The site on ferrous iron transport protein A from Spirochaetota posed a mixed chemical problem. A helix placed oppositely charged side chains among leucines, while the adjoining loops and strands offered valines, prolines and glycines, with little but backbone available for hydrogen bonding. An antibody Fv had to cover nonpolar surface while accommodating the polar groups within it.

Target sequence: MSLEALEKGKRAVVARIEGGLYAREKLLELGVVPGVPVRKLQGGRNGTVLVEVLGSQVMIGHGLAAKVMLG

Starting Fv: VH: DVQLQESGPSLVKPSQTLSLTCSVTGDSIRKHAWSWIRKFPGNRLEYMGFVYSAEYKRYNPSLKSRISITRDTSKNQYYLDLNSVTTEDTATYYCANIQTMYWGQGTLVTVSA VL: DIVLTQSPATLSVTPGNSVSLSCRASQSISIDLHWYQQKSHESPRLLIKYALLLQSGIPSRFSGSGSGTDFTLSINSVETEDFGMYFCQQARLTPWTFGGGTKLEIK

Folding the sequences together gives this model.
């Protein structure tokens, strides 16, 4: 299940990142790496996902969120 | 410039608790995830675990009953406590930033009677 | 845990020659592999992220290649400051693990 698919308000732990070099580097900068907990605060049809990670709220594009696999 | 500096005792006796401090300057520890890594004699490296916040920590399963990683955001420091050490815990201990992948200079801890 | 096997354990080289260092993973780690250099009495320094991406400030004589299970760090025209230990590290699956290292030494 991806971060894109995670239900609003739910928390999960990142299992792995799928995608290319760009996706990995961007997500690393935000602290979205294997073993880190994330919580979906808002998300949906408008192409972005609001996520809590490392005590901060960040906006993640729909495409990047689809590459974050949860465990 | 972000700098990481390990500090603590260089000698610890078996069965005691090894306690180390990582002091971070140049950025807030709240913004990142922070780890401890150790290098044994013979060049073997081991990720020990990381801390994300007061509630979220991830430990290497090999250490989970003995390890505690905590932080104090007011001092901009985070800490390693490793309980019940043996001579096999002799290593150089590094603190590191997970996102930038930058390491501190390391501190040698010898566990000896 | 994912085991990373580095070979050779020691590589002797005359400065000016080129070398390749191998890292092999016990299962596919995609491109989730990083390379570090550690010189005597220094902390590890990141060279390559994600198998391929040269870290800012690292000389262009360093390059990385590979994906899946087989990875290579290449140093074109080795300089005297390049001697030391080289480690690979996987970031695909926790706990993150390191290879045993390759010592690069003067021939």
């Amino acid at each position: 299940m991806s971060l894109e698919a995670l239900e609003k308000g739910k928390r999960a732990v990142v299992a792995r990142i799928e995608g290319g070099l760009y996706a990995r580097e961007k997500l690393l900068e935000l602290g979205v790496v294997p073993g880190v907990p994330v919580r979906k605060l808002q998300g949906g049809r408008n192409g972005t996902v609001l996520v809590e990670v490392l005590g901060s709220q960040v906006m993640i594009g729909h495409g990047l969120a689809a590459k974050v696999m949860l465990g | 410039d972000v700098q990481l500096q390990e500090s603590g005792p260089s000698l610890v006796k078996p069965s005691q608790t090894l306690s180390l401090t990582c002091s971070v300057t140049g950025d807030s520890i709240r913004k990142h995830a922070w780890s401890w890594i150790r290098k044994f004699p013979g060049n073997r490296l081991e990720y020990m675990g990381f801390v994300y916040s007061a509630e979220y920590k991830r430990y290497n399963p090999s250490l989970k009953s003995r390890i505690s990683i905590t932080r104090d955001t007011s001092k901009n420091q985070y800490y390693l406590d490793l309980n019940s050490v043996t001579t096999e815990d002799t290593a150089t201990y590094y603190c590191a930033n997970i996102q930038t992948m930058y390491w501190g200079q390391g501190t040698l801890v010898t566990v000896s009677a | 845990d994912i085991v990373l096997t580095q070979s050779p354990a020691t590589l002797s080289v005359t400065p000016g020659n080129s070398v390749s260092l191998s890292c092999r993973a016990s299962q596919s780690i995609s491109i989730d592999l990083h390379w570090y250099q550690q010189k005597s009495h220094e902390s590890p320094r990141l060279l390559i992220k994600y198998a391929l991406l040269l870290q800012s400030g690292i000389p262009s004589r360093f390059s990385g290649s590979g994906s899946g299970t087989d990875f290579t760090l290449s140093i074109n025209s080795v300089e005297t400051e390049d001697f030391g230990m080289y480690f690979c590290q996987q970031a695909r699956l926790t706990p993150w693990t390191f290879g045993g290292g390759t010592k690069l030494e003067i021939k």

All structures and effects on binding were computed, and none was measured. The prefixes H: and L: mark the antibody's heavy and light chains, unprefixed residues belong to the target, and numbering runs sequentially along each chain. Each round was compared with the parent sequence, the best design up to that point.

## Round 1

The replacements H:A33I and L:L93V were together predicted to strengthen binding. In CDR-H1, H:Ala33 had only grazed Leu54, whereas isoleucine rested against both Gly31 and Leu54. H:Gln99 also gained a hydrogen bond to the Glu29 backbone. Neither residue at L:93 in CDR-L3 made steady contact, so fuller nonpolar packing at H:33 was a plausible but unisolated cause. Both replacements were kept.

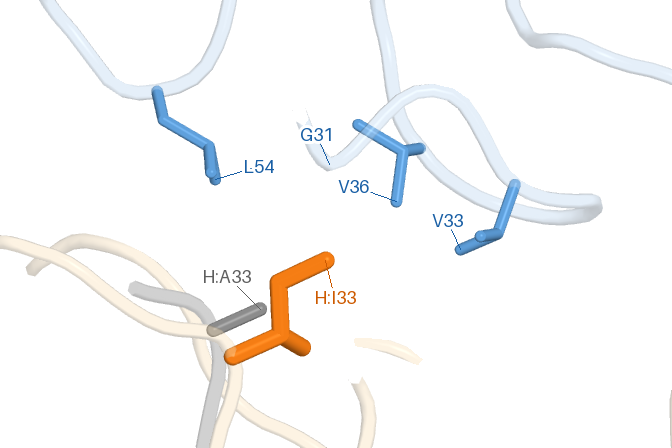
H:A33I is shown near Gly31, Val33, Val36 and Leu54, with the old side chain gray, the new one orange and target residues blue. Each close-up shows one of several predicted models, with close polar atoms joined by dashes; the text follows the consensus of the predictions, so the two can differ.

## Round 2

A variant carrying H:I33Y and H:R58W underperformed in silico. Tyrosine reached Val36 and Leu54 but left Gly31. In CDR-H2, H:Arg58 had lain against Gly35 and hydrogen-bonded to its backbone, while tryptophan found no lasting contact. Either aromatic ring may have fitted poorly, and the parent sequence was retained.

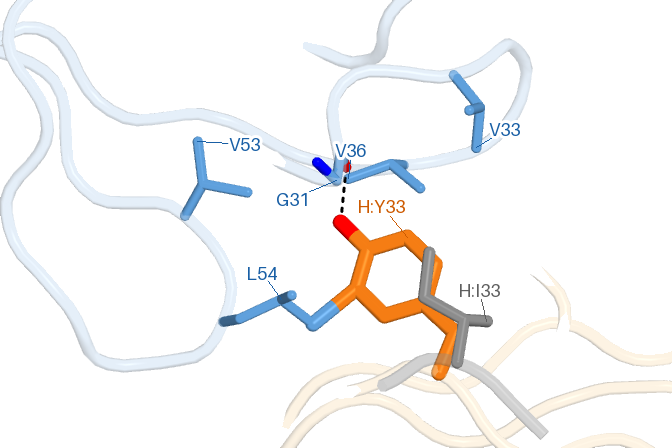
H:I33Y is shown with Gly31, Val36 and Leu54.

## Round 3

L:A91L alone was predicted to strengthen binding and was carried forward. Both side chains at this CDR-L3 position merely brushed Pro34, so direct contact did not explain the gain. Elsewhere, H:Ile33 reached Val36 and H:Tyr52 formed hydrogen bonds to the backbone of Pro37 and Leu54, although some other contacts lapsed. The larger leucine may have adjusted how the Fv sat on the target.

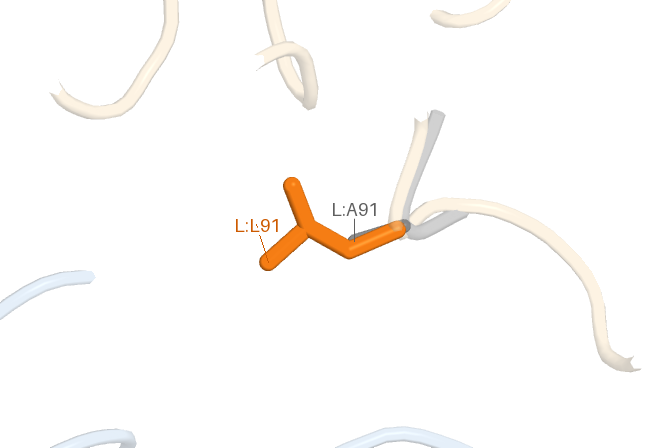
L:A91L is shown, with no target residue near enough to be drawn.

## Round 4

With H:Y52R and L:L52F, the Fv was predicted to bind far more weakly, and the pair was rejected. H:Tyr52 in CDR-H2 had covered Val36, Pro37, Val53 and Leu54. Arginine kept its contact and backbone hydrogen bond with Leu54 and bonded to Ser56, but abandoned the rest. L:52 in CDR-L2 touched Leu21 before and after, suggesting that the main cost was putting a flexible, charged side chain on a nonpolar patch.

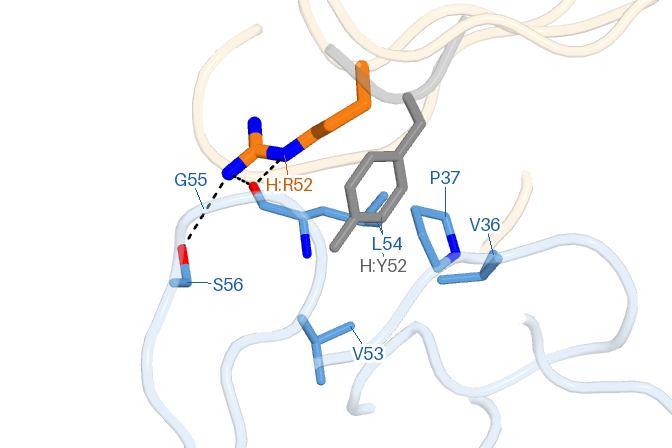
H:Y52R is shown with Val36, Pro37, Val53, Leu54 and Ser56.

## Round 5

Combining H:R30K with H:Y52L was predicted to weaken binding, so neither was kept. H:30 in CDR-H1 stayed at the fringe of Leu54. Leucine at H:52 still met Val36 and Leu54, but lost Pro37, Val53 and the backbone hydrogen bonds. Hydrophobicity alone apparently could not substitute for tyrosine's reach and polar tip.

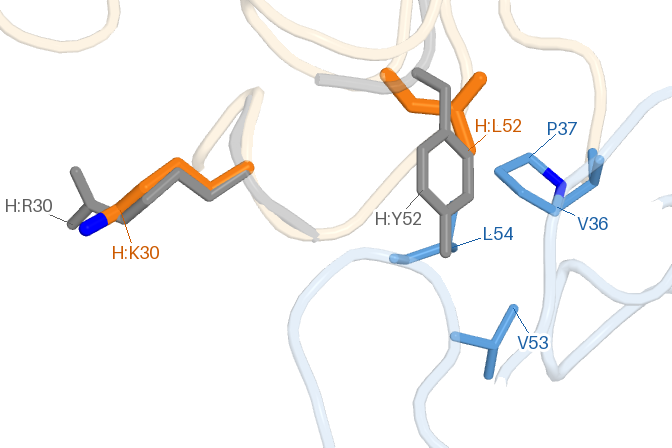
H:Y52L, made together with H:R30K, is shown with Val36, Pro37, Val53 and Leu54.

## Round 6

L:T94V left predicted binding essentially unchanged. Threonine in CDR-L3 had skimmed Pro34 and Gly35. The similarly shaped but nonpolar valine settled against Pro34, while H:Arg58 stopped lying against Gly35. These shifts may have cancelled, and threonine stayed.

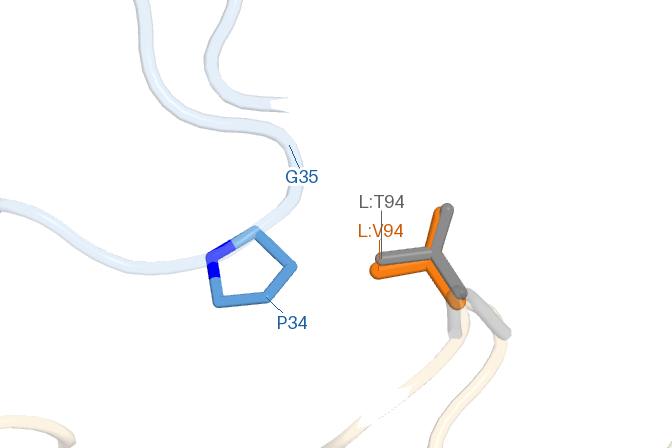
L:T94V is shown beside Pro34 and Gly35.

## Round 7

The pair H:I33A and L:W96Y performed about as well as the parent sequence in silico and was not adopted. Alanine gave up isoleucine's packing against Gly31, Val36 and Leu54. In CDR-L3, tyrosine traded tryptophan's contact with Val33 for a hydrogen bond to the Pro34 backbone. Either that bond and new CDR-H2 contacts with Gly35 compensated, or bulk at H:33 mattered less than round 1 had suggested.

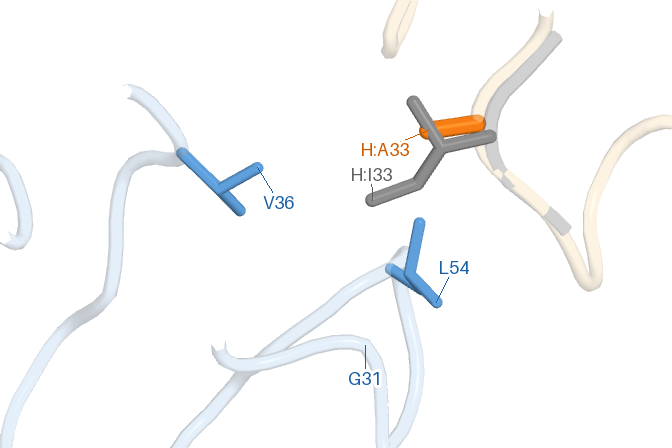
H:I33A is shown with Gly31, Val36 and Leu54.

## Round 8

Introducing H:A54E and L:W96F gave a design predicted to bind better, which became the parent sequence. H:54 in CDR-H2 made no steady contact as either residue. The smaller ring at L:96 lay against Pro34 rather than Val33, and H:Ile98 took up Val33. H:Arg58 also hydrogen-bonded to the Gly35 backbone, and L:Tyr50 regained contact with Leu21. A closer nonpolar fit was a reasonable explanation, although the glutamate's contribution could not be separated.

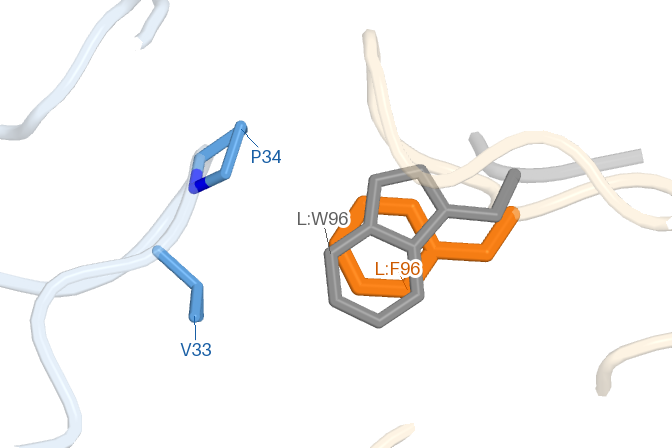
L:W96F is shown beside Val33 and Pro34.

## Round 9

H:Y56S with L:L91R was predicted to bind worse and was discarded. H:Tyr56 in CDR-H2 had leaned on Pro37 and hydrogen-bonded to the Gly35 backbone. Serine, probably too short, did neither, and nearby H:Tyr52 lost its backbone hydrogen bonds. Arginine at L:91 hardly reached Pro34 and introduced a charge with no target partner, which may have added to the cost.

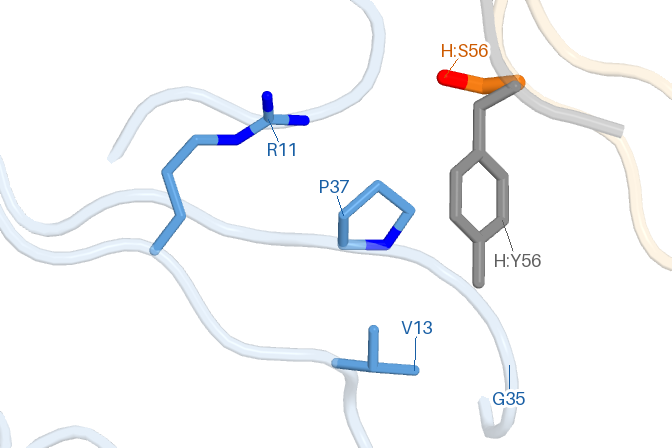
H:Y56S is shown with Arg11, Val13, Gly35 and Pro37.

## Round 10

The single replacement L:Y50E was predicted to weaken binding greatly, and it was rejected. L:Tyr50 in CDR-L2 had lain along the helix against Leu21, Arg24, Glu25 and Leu28, with a hydrogen bond to the Arg24 backbone. The variant could not be placed reliably on the target, so its contacts were unknown. Although Arg24 was close, glutamate probably suffered from lacking a broad ring and from bringing negative charge near Glu25.

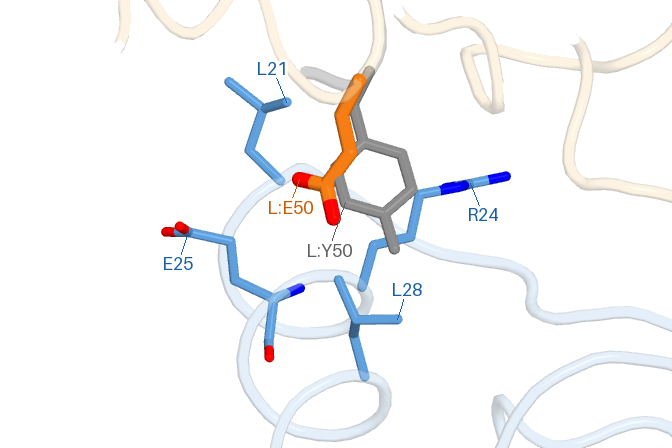
L:Y50E is shown with Leu21, Arg24, Glu25 and Leu28, with the variant overlaid on the earlier design's pose.

## Round 11

Together, H:Y52V and H:M101W underperformed the parent sequence in silico and were dropped. Valine retained only Leu54 from the tyrosine's patch and could offer no side-chain hydrogen bond. In CDR-H3, tryptophan lost methionine's marginal contact with Leu28, and H:Ile98 left Val33. The result again fitted a need for reach at H:52, though both replacements could have contributed.

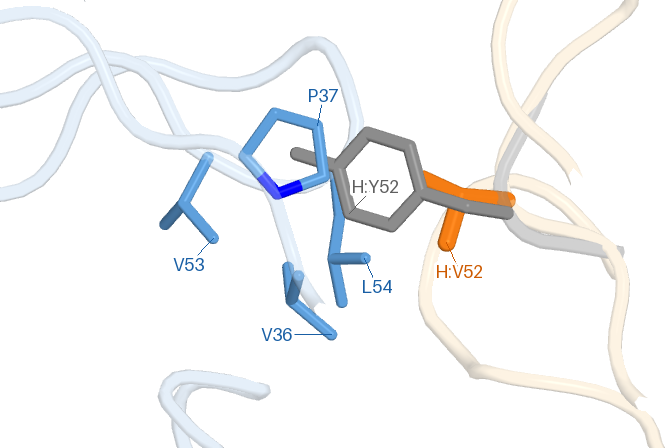
H:Y52V is shown with Val36, Pro37, Val53 and Leu54.

## Round 12

The Fv bearing H:Y52W and H:I98V was predicted to bind more weakly, leaving the parent sequence in place. Tryptophan covered Val36, Pro37 and Leu54 but missed Val53 and the backbone hydrogen bonds, so a large aromatic ring did not reproduce tyrosine's interactions. In CDR-H3, the shorter valine lost Val33 and only skirted Leu28. Either loss could have explained the outcome.

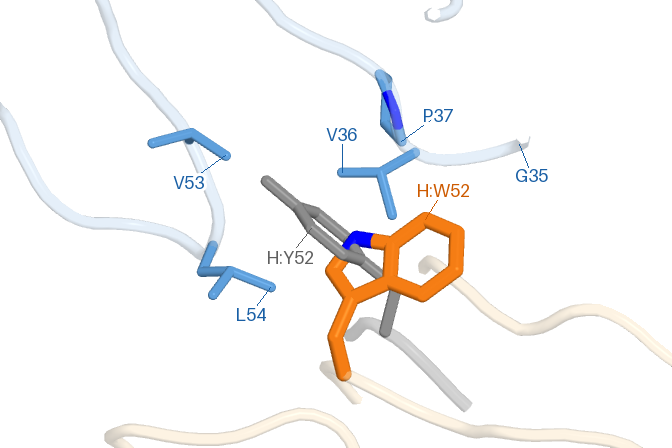
H:Y52W is shown with Val36, Pro37, Val53 and Leu54.

## Round 13

On its own, H:I98N was predicted to weaken binding sharply and was not kept. Isoleucine had rested against Val33, whereas asparagine made no stable contact. The disruption spread, with H:Ile33 leaving Gly31 and Leu54 and H:Phe50 leaving Val36. A polar amide seemed ill suited to a position that supported the surrounding hydrophobic packing.

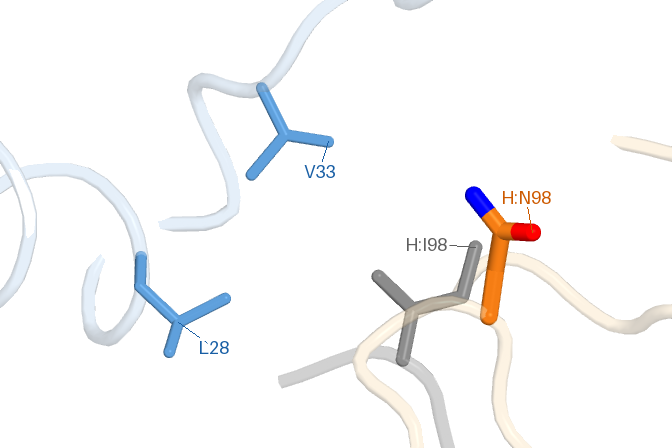
H:I98N is shown near Leu28 and Val33.

## Round 14

H:Q99L combined with L:L91F was predicted to bind worse, and both were set aside. H:Gln99 in CDR-H3 had touched Leu28 and Gly31 and hydrogen-bonded to the Glu29 backbone. Leucine kept Leu28 and reached Val33, but lost Gly31 and the bond. Phenylalanine at L:91 remained marginal to Pro34, while H:Tyr52 and H:Arg58 each lost backbone bonding. The missing amide or the bulkier ring may have unsettled the interface.

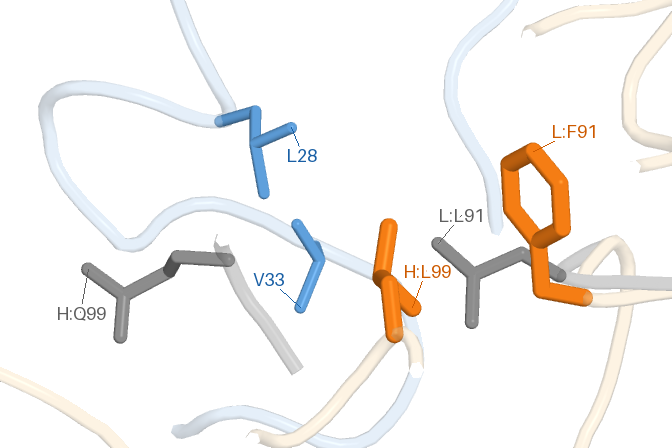
H:Q99L, made with L:L91F, is shown near Leu28 and Val33, with the old binder overlaid on the new pose.

## Round 15

H:I33V and L:F96Y made no appreciable difference to predicted binding, so the parent sequence stood. Valine held Leu54 but no longer reached Gly31 or Val36. Tyrosine preserved the ring contact with Pro34 and added a hydrogen bond to its backbone, possibly offsetting that loss. As in round 7, the bond from H:Gln99 to Glu29 disappeared without a net penalty.

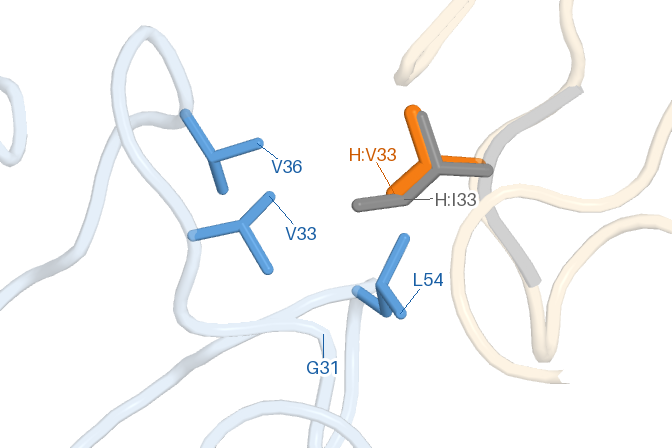
H:I33V is shown with Gly31, Val36 and Leu54.

## Round 16

The replacements H:R30Q and H:Y56R were predicted to bind far worse as a pair and were rejected. H:30 still only grazed Leu54. Arginine at H:56 lost tyrosine's interactions with Gly35 and Pro37 and brought its positive charge close to Arg11, while H:Tyr52 again lost its backbone hydrogen bonds. Charge repulsion probably compounded the loss of the ring.

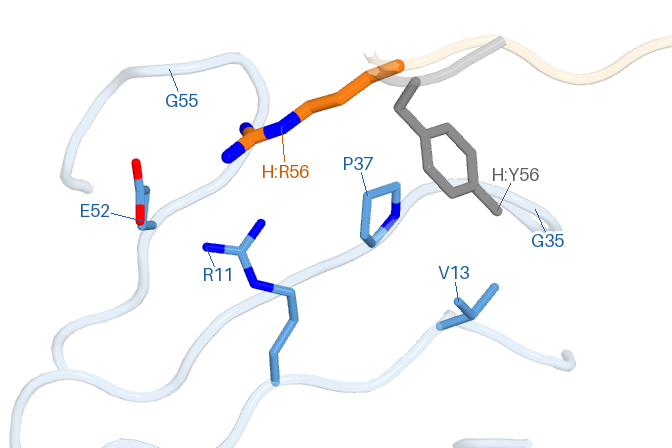
H:Y56R is shown with Arg11, Val13, Gly35 and Pro37.

## Round 17

Pairing H:Q99L with L:L53F was predicted to weaken binding severely, and neither was retained. H:Gln99 had engaged Leu28, Glu29 and Gly31, and L:Leu53 in CDR-L2 had rested against Glu25. No dependable bound arrangement emerged, so contacts could not explain the result. Because H:Q99L had allowed a defined complex in round 14, the larger ring at L:53 may have added strain beside the helix.

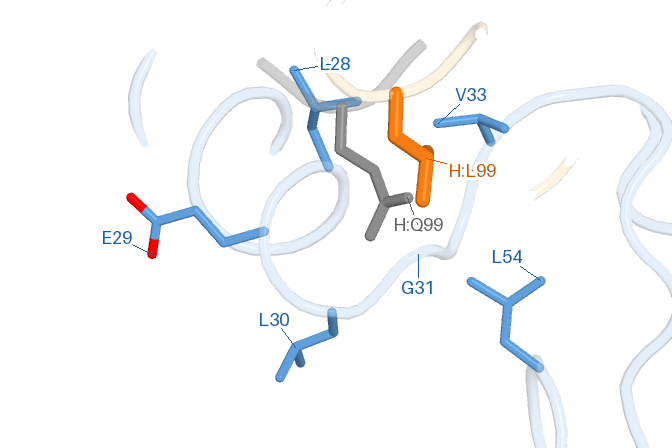
H:Q99L is shown with Leu28, Glu29, Gly31 and Val33.

## Round 18

A variant with H:Y56R and L:Y50K underperformed by a wide margin in silico and was discarded. It removed the tyrosines facing Gly35 and Pro37 on one side and the helix on the other, and its position on the target was too uncertain to assign contacts. Lysine could in principle have paired with Glu25, but it lacked the ring and would have been near Arg24. H:Y56R had already appeared in a poor variant, so the individual effects remained unresolved.

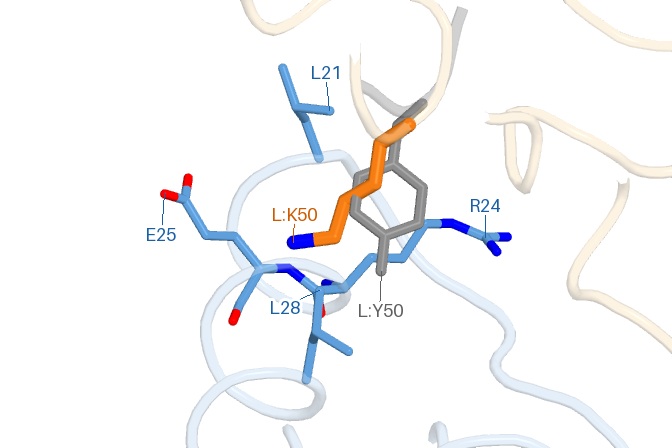
L:Y50K is shown with Leu21, Arg24, Glu25 and Leu28.

## The final design and the preferences of the site

The best design was the one from round 8, carrying H:A33I, H:A54E, L:A91L, L:L93V and L:W96F. It was predicted to bind far more tightly than the starting Fv, and its interface was modelled with confidence.

Final Fv: VH: DVQLQESGPSLVKPSQTLSLTCSVTGDSIRKHIWSWIRKFPGNRLEYMGFVYSEEYKRYNPSLKSRISITRDTSKNQYYLDLNSVTTEDTATYYCANIQTMYWGQGTLVTVSA VL: DIVLTQSPATLSVTPGNSVSLSCRASQSISIDLHWYQQKSHESPRLLIKYALLLQSGIPSRFSGSGSGTDFTLSINSVETEDFGMYFCQQLRVTPFTFGGGTKLEIK

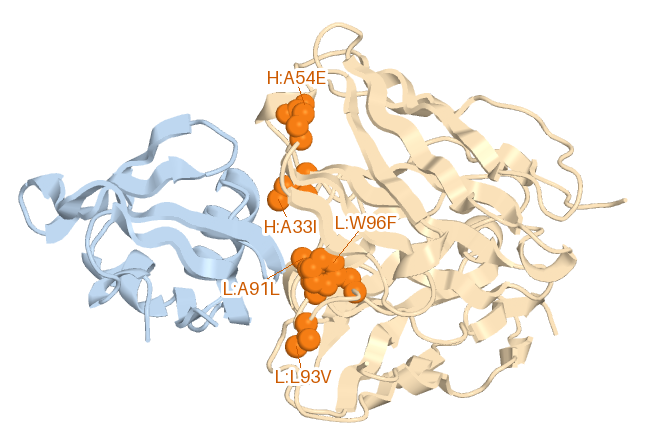
The whole final complex is shown with the target pale blue, the binder pale orange and the side chains that differ from the start as orange spheres.

The predictions favored tyrosines that combined nonpolar coverage with backbone hydrogen bonding: L:Tyr50 along the helix, H:Tyr52 over Val36, Pro37, Val53 and Leu54, and H:Tyr56 at Gly35 and Pro37. Every variant that replaced one of them was predicted to bind worse, although only L:50 was tested alone.

Between these anchors, the models favored hydrophobic side chains, with isoleucine at H:98 against Val33, phenylalanine or tyrosine at L:96 against Pro34, and leucine at L:91 despite its slight direct contact. Isoleucine suited H:33, though smaller residues were tolerated alongside L:Tyr96. H:Gln99 and H:Arg58 supplied further backbone hydrogen bonds. Salt bridges linked L:Asp32 to Arg24, L:Lys49 to Glu25 and L:Arg92 to Glu18, but these residues were never varied.

The predictions argued most directly against glutamate at L:50 and asparagine at H:98. Paired replacements also cautioned against positive charge at H:56 near Arg11, charged or shortened side chains in place of the anchoring tyrosines, and added bulk or hydrophobicity that sacrificed hydrogen bonds to the target's backbone.